# A helical minibinder against a TetR-type domain

The starting design is a helical minibinder of 63 residues, and the prediction gives it no dependable position on its target, an HTH tetR-type domain-containing protein from Alphaproteobacteria. Every structure and binding effect described here is computed, and none is measured.

Target sequence: MRPNKKDELVSKALEVFYRDGFHATGMDKLVVETGVSKTSMYKHFRTKDDLILAALELRDRNFREWFLNRVAEMADTPEGQLIAGFDALAEWFEEDNYRGCMFIKACSEFQEADHPIHQQAARHKQILLEHLTGLAKAAGAKDPDCLGSQMLLLKEGAIVSSVLINSGAPARDAKAAAQVLLDQALGHQAA

Starting binder sequence: MSEKRKRLIEIAKRMIENGKAPFEDLDFMADVLEEMKDKEIAERLLDAYWVNDGAEVLRILLS

The two are predicted to dock like this:
């Protein structure tokens, strides 16, 4: 099945926004990169923000599908999947096109909390938190909300740090910290 | 100056005042800009409307 021009526009715009930033990417660059005329682009998306929102929705779905599938391939148990998430991040950090988290970038460029783009980025992180909390509950953690929040913090810190220092090492460091927190939450470290 | 141009100016003033245009104004703008004979002006207006830059729209329309 051949994708329509709207879907091609969104897919290509996602790549440009991720690479170059949202505010820095104007209509002229999008025309060059996507092959979609300004008039056609306007008919598909009435504002640049609408196109950004569509790109973020596509990224959210693609990242979540990849992340969940990859983690499930790496481990069969909820506790194993909590830790395997950091191995999945390490793989992601090694990709040639890796530029950090698009949603962290969106919050940075759209700082007003009531801006729709900011809110969409926040929803992306909330969905990840709910998943991690669900794994923590399934693993039998003493305080699943706390462990889920801690796992999200470690994932976000690994992503931010990996970009800042241009290294995949933060995924390994975050994994080590996550293992300690997991063991304590499950009662495995009896002192 | 046409009724359409006057309404484009009013939309730009509302964008400056309110931060963005109402949805119905965006449909009107799309139709008018597609009909414009001067395609260079239409593209400049489109660029400005697409990012909610009402001041730039006024600059173009009033120049």
């Amino acid at each position: 099945m051949r994708p329509n021009k709207k879907d091609e526009l969104v897919s290509k715009a996602l790549e440009v926004f991720y690479r170059d930033g949202f505010h820095a990417t104007g209509m002229d660059k999008l025309v060059v990169e996507t092959g979609v005329s300004k008039t056609s682009m306007y008919k598909h998306f009435r504002t640049k923000d609408d196109l950004i929102l569509a790109a973020l929705e596509l990224r959210d779905r693609n990242f979540r599908e990849w992340f969940l599938n990859r983690v499930a391939e790496m481990a069969d148990t909820p506790e194993g999947q909590l830790i395997a998430g950091f191995d999945a991040l390490a793989e992601w950090f090694e990709e040639d096109n890796y530029r950090g988290c698009m949603f962290i970038k969106a919050c940075s460029e759209f700082q007003e909390a009531d801006h729709p783009i900011h809110q969409q980025a926040a929803r992306h992180k909330q969905i990840l938190l709910e998943h991690l909390t669900g794994l923590a509950k399934a693993a039998g953690a003493k305080d699943p909300d706390c462990l889920g929040s801690q796992m999200l913090l470690l994932k976000e810190g690994a992503i931010v740090s990996s970009v800042l220092i241009n290294s995949g090492a933060p995924a390994r460091d975050a994994k080590a910290a996550a293992q300690v927190l997991l063991d304590q939450a499950l009662g495995h470290q009896a002192a | 100056m046409s009724e359409k141009r006057k309404r484009l100016i009013e939309i730009a003033k509302r964008m400056i005042e309110n931060g963005k245009a109402p949805f119905e104004d965006l449909d009107f703008m799309a139709d008018v800009l597609e009909e414009m004979k001067d395609k260079e002006i239409a593209e400049r207006l489109l660029d400005a409307y697409w990012v909610n830059d009402g001041a730039e729209v006024l600059r173009i329309l009033l120049s």

Each mutant is built on the incumbent, the best design so far, and compared with it.

## Binder helices 2 and 3

F23K replaces a phenylalanine in helix 2, whose contacts cannot be assigned without a settled complex. The mutant ranks better and becomes the incumbent. K23 makes no lasting contact with the target, so contacts do not explain the gain.

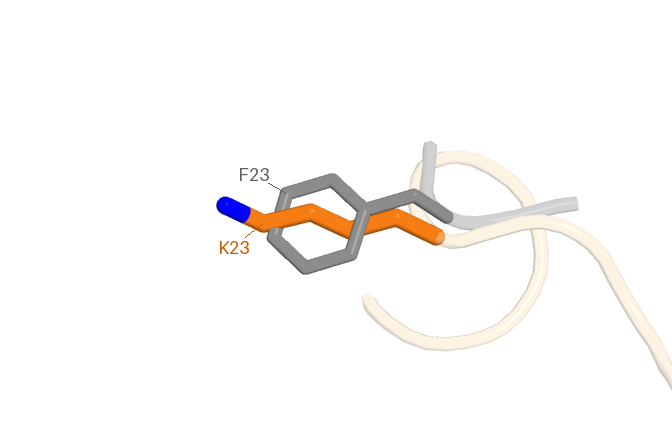
F23K, with no target residue near enough to draw; close-ups show old side chains in gray, new ones in orange and target residues in blue. In every panel, a dashed line is a polar contact in that particular model; the discussion ignores those that don't recur across predictions.

W50L shrinks a helix 3 tryptophan that lies against target M27, L30, M41, Y42, T47 and K48 and hydrogen-bonds to the backbones of F45 and K48. The substitution is predicted to be harmful and is dropped. The binder loses its defined placement, suggesting that this version depends on the broad indole ring.

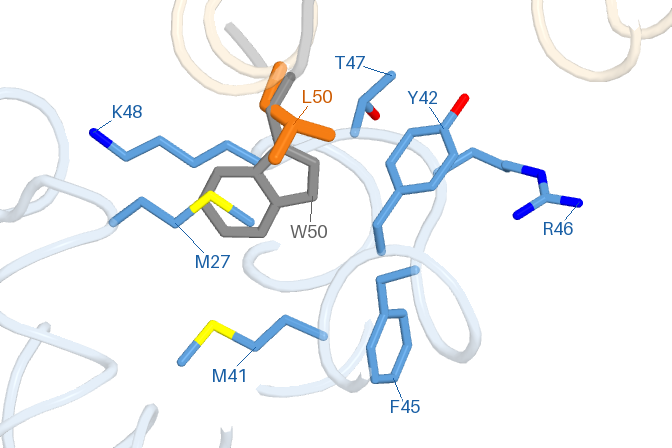
W50L overlaid on the earlier pose, among target M27, M41, Y42, F45, T47 and K48.

V51N puts an amide in place of the neighboring valine, which rests against target K48. Predicted affinity is lower, and valine stays. The docking becomes uncertain, perhaps because asparagine is a poorer partner for the hydrocarbon part of the lysine and is less suited to a helix.

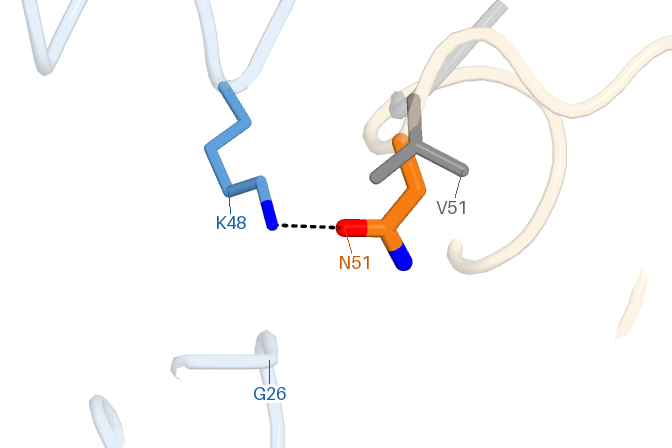
V51N beside target G26 and K48.

E34D shortens a helix 2 glutamate that has no persistent target partner. It is predicted to be beneficial and is carried forward. D34 hydrogen-bonds to target Y42, plausibly because the shorter side chain holds its carboxylate nearer the hydroxyl. Elsewhere, binder L26 gains contact with target T47, while binder D47 loses its packing against target K38.

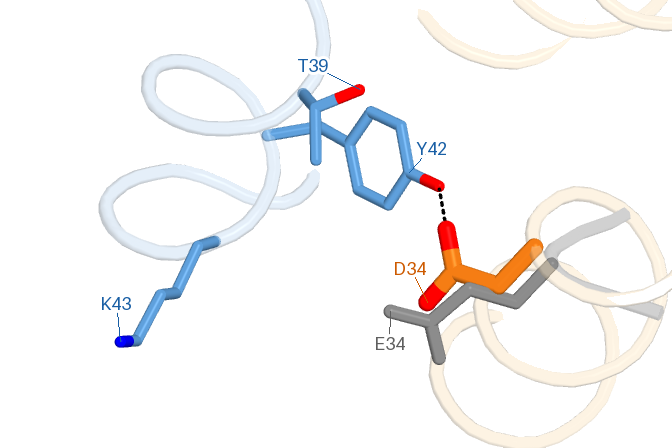
E34D near target T39, Y42 and K43.

## The surface from target M27 to K48

A30W+W50I enlarges a helix 2 alanine that touches target Y42 and bonds to it through the backbone. It also removes the tryptophan, now lying against target M27, L30, T47 and K48. The mutant ranks far worse and is discarded. No reliable complex emerges; crowding at position 30, lost contact at 50, or both could be responsible.

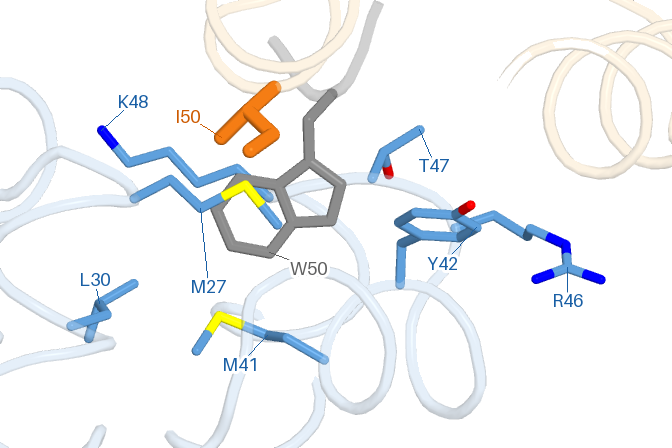
W50I from the double mutant, overlaid on the earlier pose near target M27, L30, Y42, T47 and K48.

W50L is tried again, now with D34 present, removing those same tryptophan contacts and the ring's hydrogen bond to the target F45 backbone. It is predicted to be strongly deleterious, and W50 stays. The placement is again unresolved, so D34 does not appear to compensate for the missing ring.

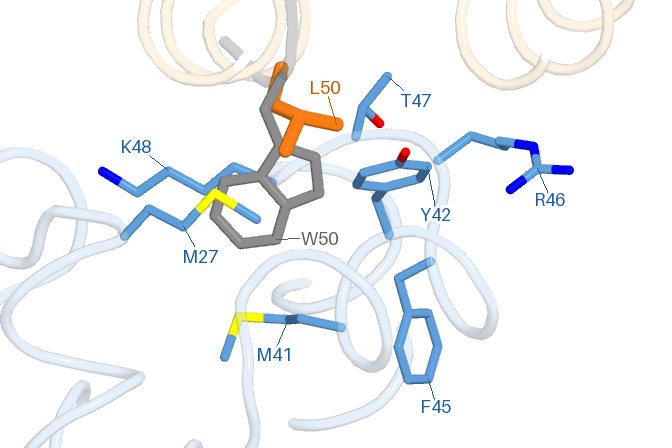
W50L overlaid on the earlier pose, near target M27, Y42, F45, T47 and K48.

L26K introduces a positive charge in helix 2, where leucine leans on target R46 and T47. Predicted affinity is much lower, and leucine is retained. K26 still reaches R46 but not T47. Binder D27 loses its salt bridge to R46, binder K20 comes close to that arginine, and binder L46 leaves target M27. New contacts from binder A21 and A30 do not offset this, and the likely problem is extra positive charge beside an arginine.

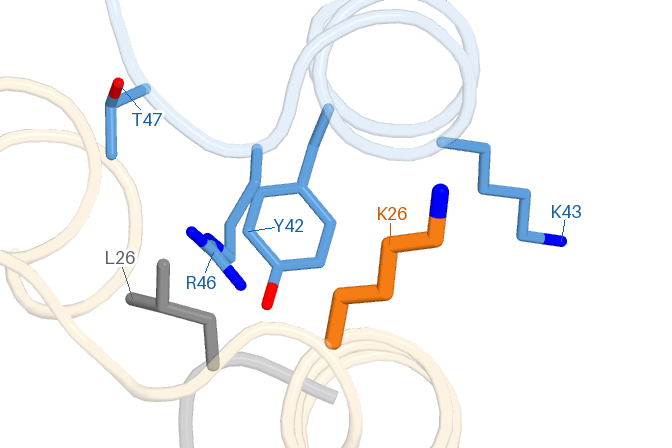
L26K with target Y42, K43, R46 and T47.

W50A cuts the side chain spanning target M27, L30, T47 and K48 down to a methyl group. The substitution is predicted to be very harmful and is rejected. The binder finds no consistent seat, presumably because alanine covers little of that surface.

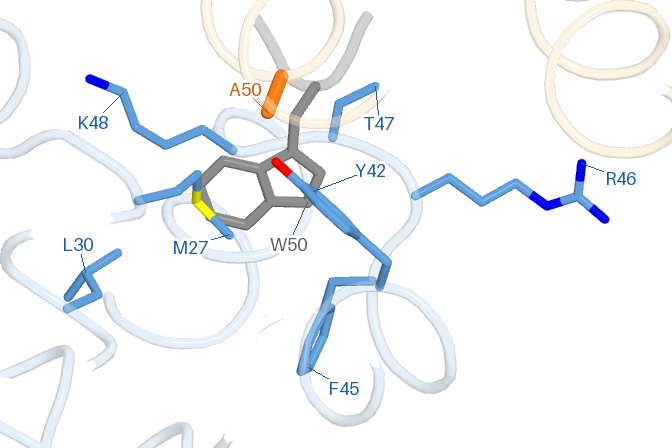
W50A among target M27, L30, Y42, F45, T47 and K48.

L26Y+W50V places an aromatic ring at the position touching target R46 and T47, and a short branched side chain at the tryptophan site. The pair ranks far worse, leaving the incumbent unchanged. The complex is poorly defined. Losing tryptophan could be enough in this background, so little can be concluded about Y26.

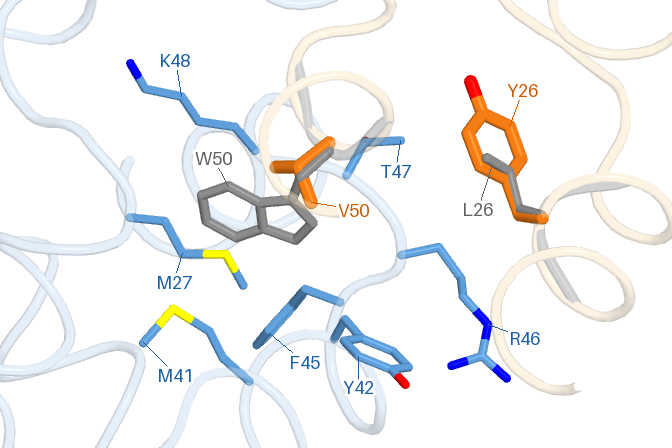
L26Y+W50V overlaid on the earlier pose, with target M27, Y42, R46, T47 and K48.

## Facing target K38, T39 and Y42

L46A+Y49L trims two helix 3 residues: L46 contacts target M27, K38 and Y42, while Y49 only grazes T47. Predicted affinity is higher, and both substitutions join the incumbent. A46 sits against target K38, T39 and Y42, and L49 meets Y42. Binder L33 also gains Y42 and binder D47 gains M27 and K38, although binder L26 loses T47. Smaller side chains may let the helices settle around the target tyrosine, but neither substitution can be credited alone.

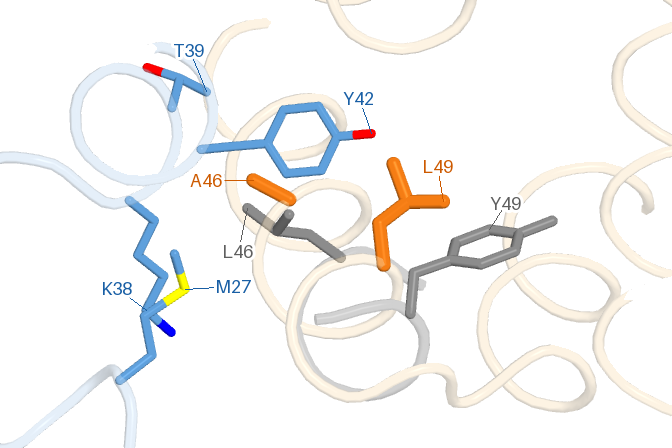
L46A+Y49L with target M27, K38, T39 and Y42.

A30L enlarges the alanine lying against target Y42, this time as a single substitution. It is predicted to be strongly deleterious, so alanine remains. The prediction no longer settles on an arrangement. Together with the earlier mutant containing A30W, this suggests little spare room beside the tyrosine.

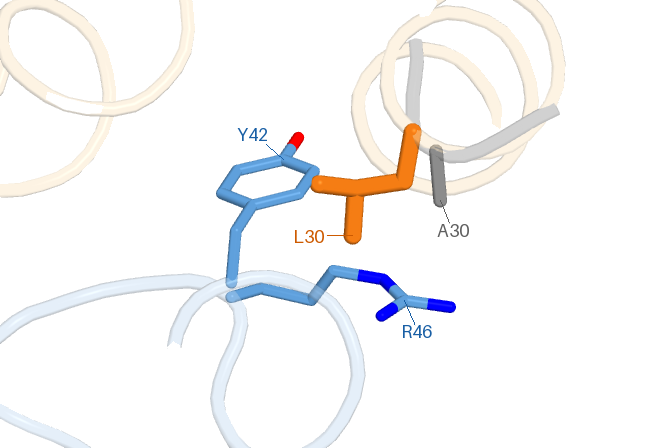
A30L overlaid on the earlier pose, beside target Y42 and R46.

W50A+R59E removes the tryptophan, which again reaches target M41 and Y42 alongside its other partners, and reverses the charge of a helix 4 arginine with no regular target contact. The mutant ranks far worse and is set aside. Its docking is unreliable, as with W50A alone, and the effect of R59E cannot be separated.

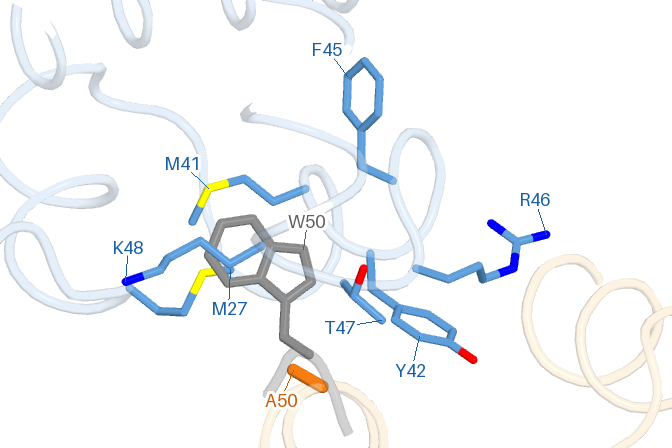
W50A from the double mutant, near target M27, M41, Y42, T47 and K48.

A42Y adds a large ring to helix 3, where alanine just brushes target T39. Predicted affinity is much lower, and the substitution is not kept. The binder has no well-defined position, possibly because the ring needs more space than this edge of the interface offers.

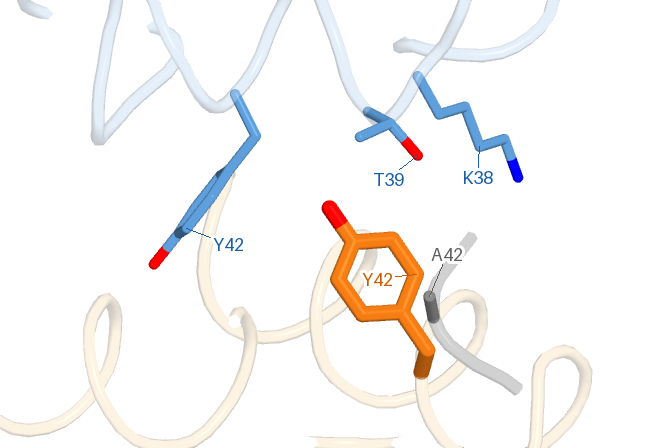
Binder A42Y near target K38, T39 and Y42.

## Helix 3 beside target M27

W50L is now made alongside A46 and L49. The outgoing tryptophan contacts target M27, L30, M41, Y42, T47 and K48 and bonds to the F45 backbone. The substitution is predicted to be helpful, and this mutant becomes the incumbent. L50 nestles against target M27, K38, Y42 and T47 and preserves the backbone hydrogen bond with K48. Binder E43 gains target S37, binder V51 shifts from target K48 to M27, and binder D47 leaves M27.

Only L46A+Y49L separates this mutant from the previous W50L attempt. That pair probably supports a fit in which leucine is sufficient, whereas the earlier designs needed tryptophan.

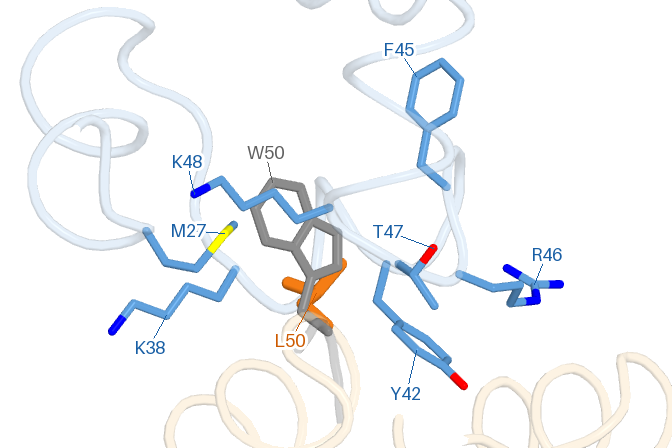
W50L with target M27, K38, Y42, T47 and K48.

D47Q neutralizes the aspartate that lies against target K38 and forms a salt bridge with it. The mutant ranks worse, so aspartate stays. Q47 hydrogen-bonds to K38 and touches both it and target M27, but these contacts apparently do not replace the charge pair.

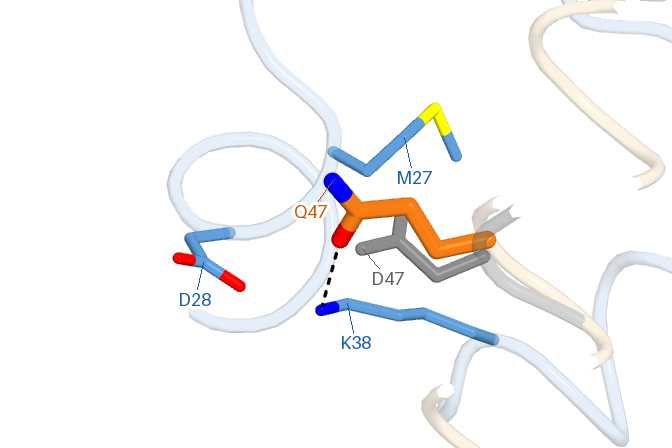
D47Q with target M27, D28 and K38.

## The complete interface

The best design overall carries F23K+E34D+L46A+Y49L+W50L. It ranks far better than the start, and its interface is predicted with confidence.

Final binder sequence: MSEKRKRLIEIAKRMIENGKAPKEDLDFMADVLDEMKDKEIAERLADALLVNDGAEVLRILLS

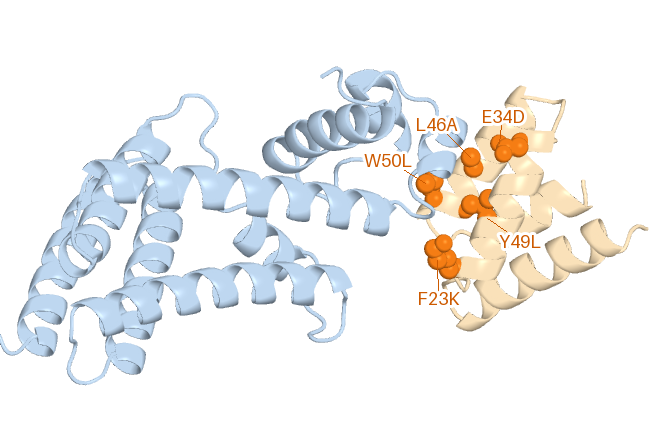
The final complex, with the target in pale blue, the binder in pale orange and side chains that differ from the start as orange spheres.

The predictions favor a nonpolar cradle for target Y42, formed by binder M29, A30, L33, L49 and L50, with a backbone hydrogen bond from L26. Binder L50 and V51 cover target M27, and L50 also bonds to K48 through the backbone. Position 50 favors a substantial hydrophobic side chain matched to its neighbors: tryptophan with L46 and Y49, leucine with A46 and L49.

Around this core, the predictions favor acidic partners for the target's positive charges, with binder D27 pairing with R46 and D47 with K38. Binder E43 adds hydrogen bonds to target T39 and the K38 backbone, and the small A46 fits against both residues. K23 and D34 are retained, though neither has a steady contact in the final model.

The changes to avoid, by these predictions, are bulk at binder positions 30 and 42, lysine at 26, alanine at 50, asparagine at 51 and loss of the negative charge at 47.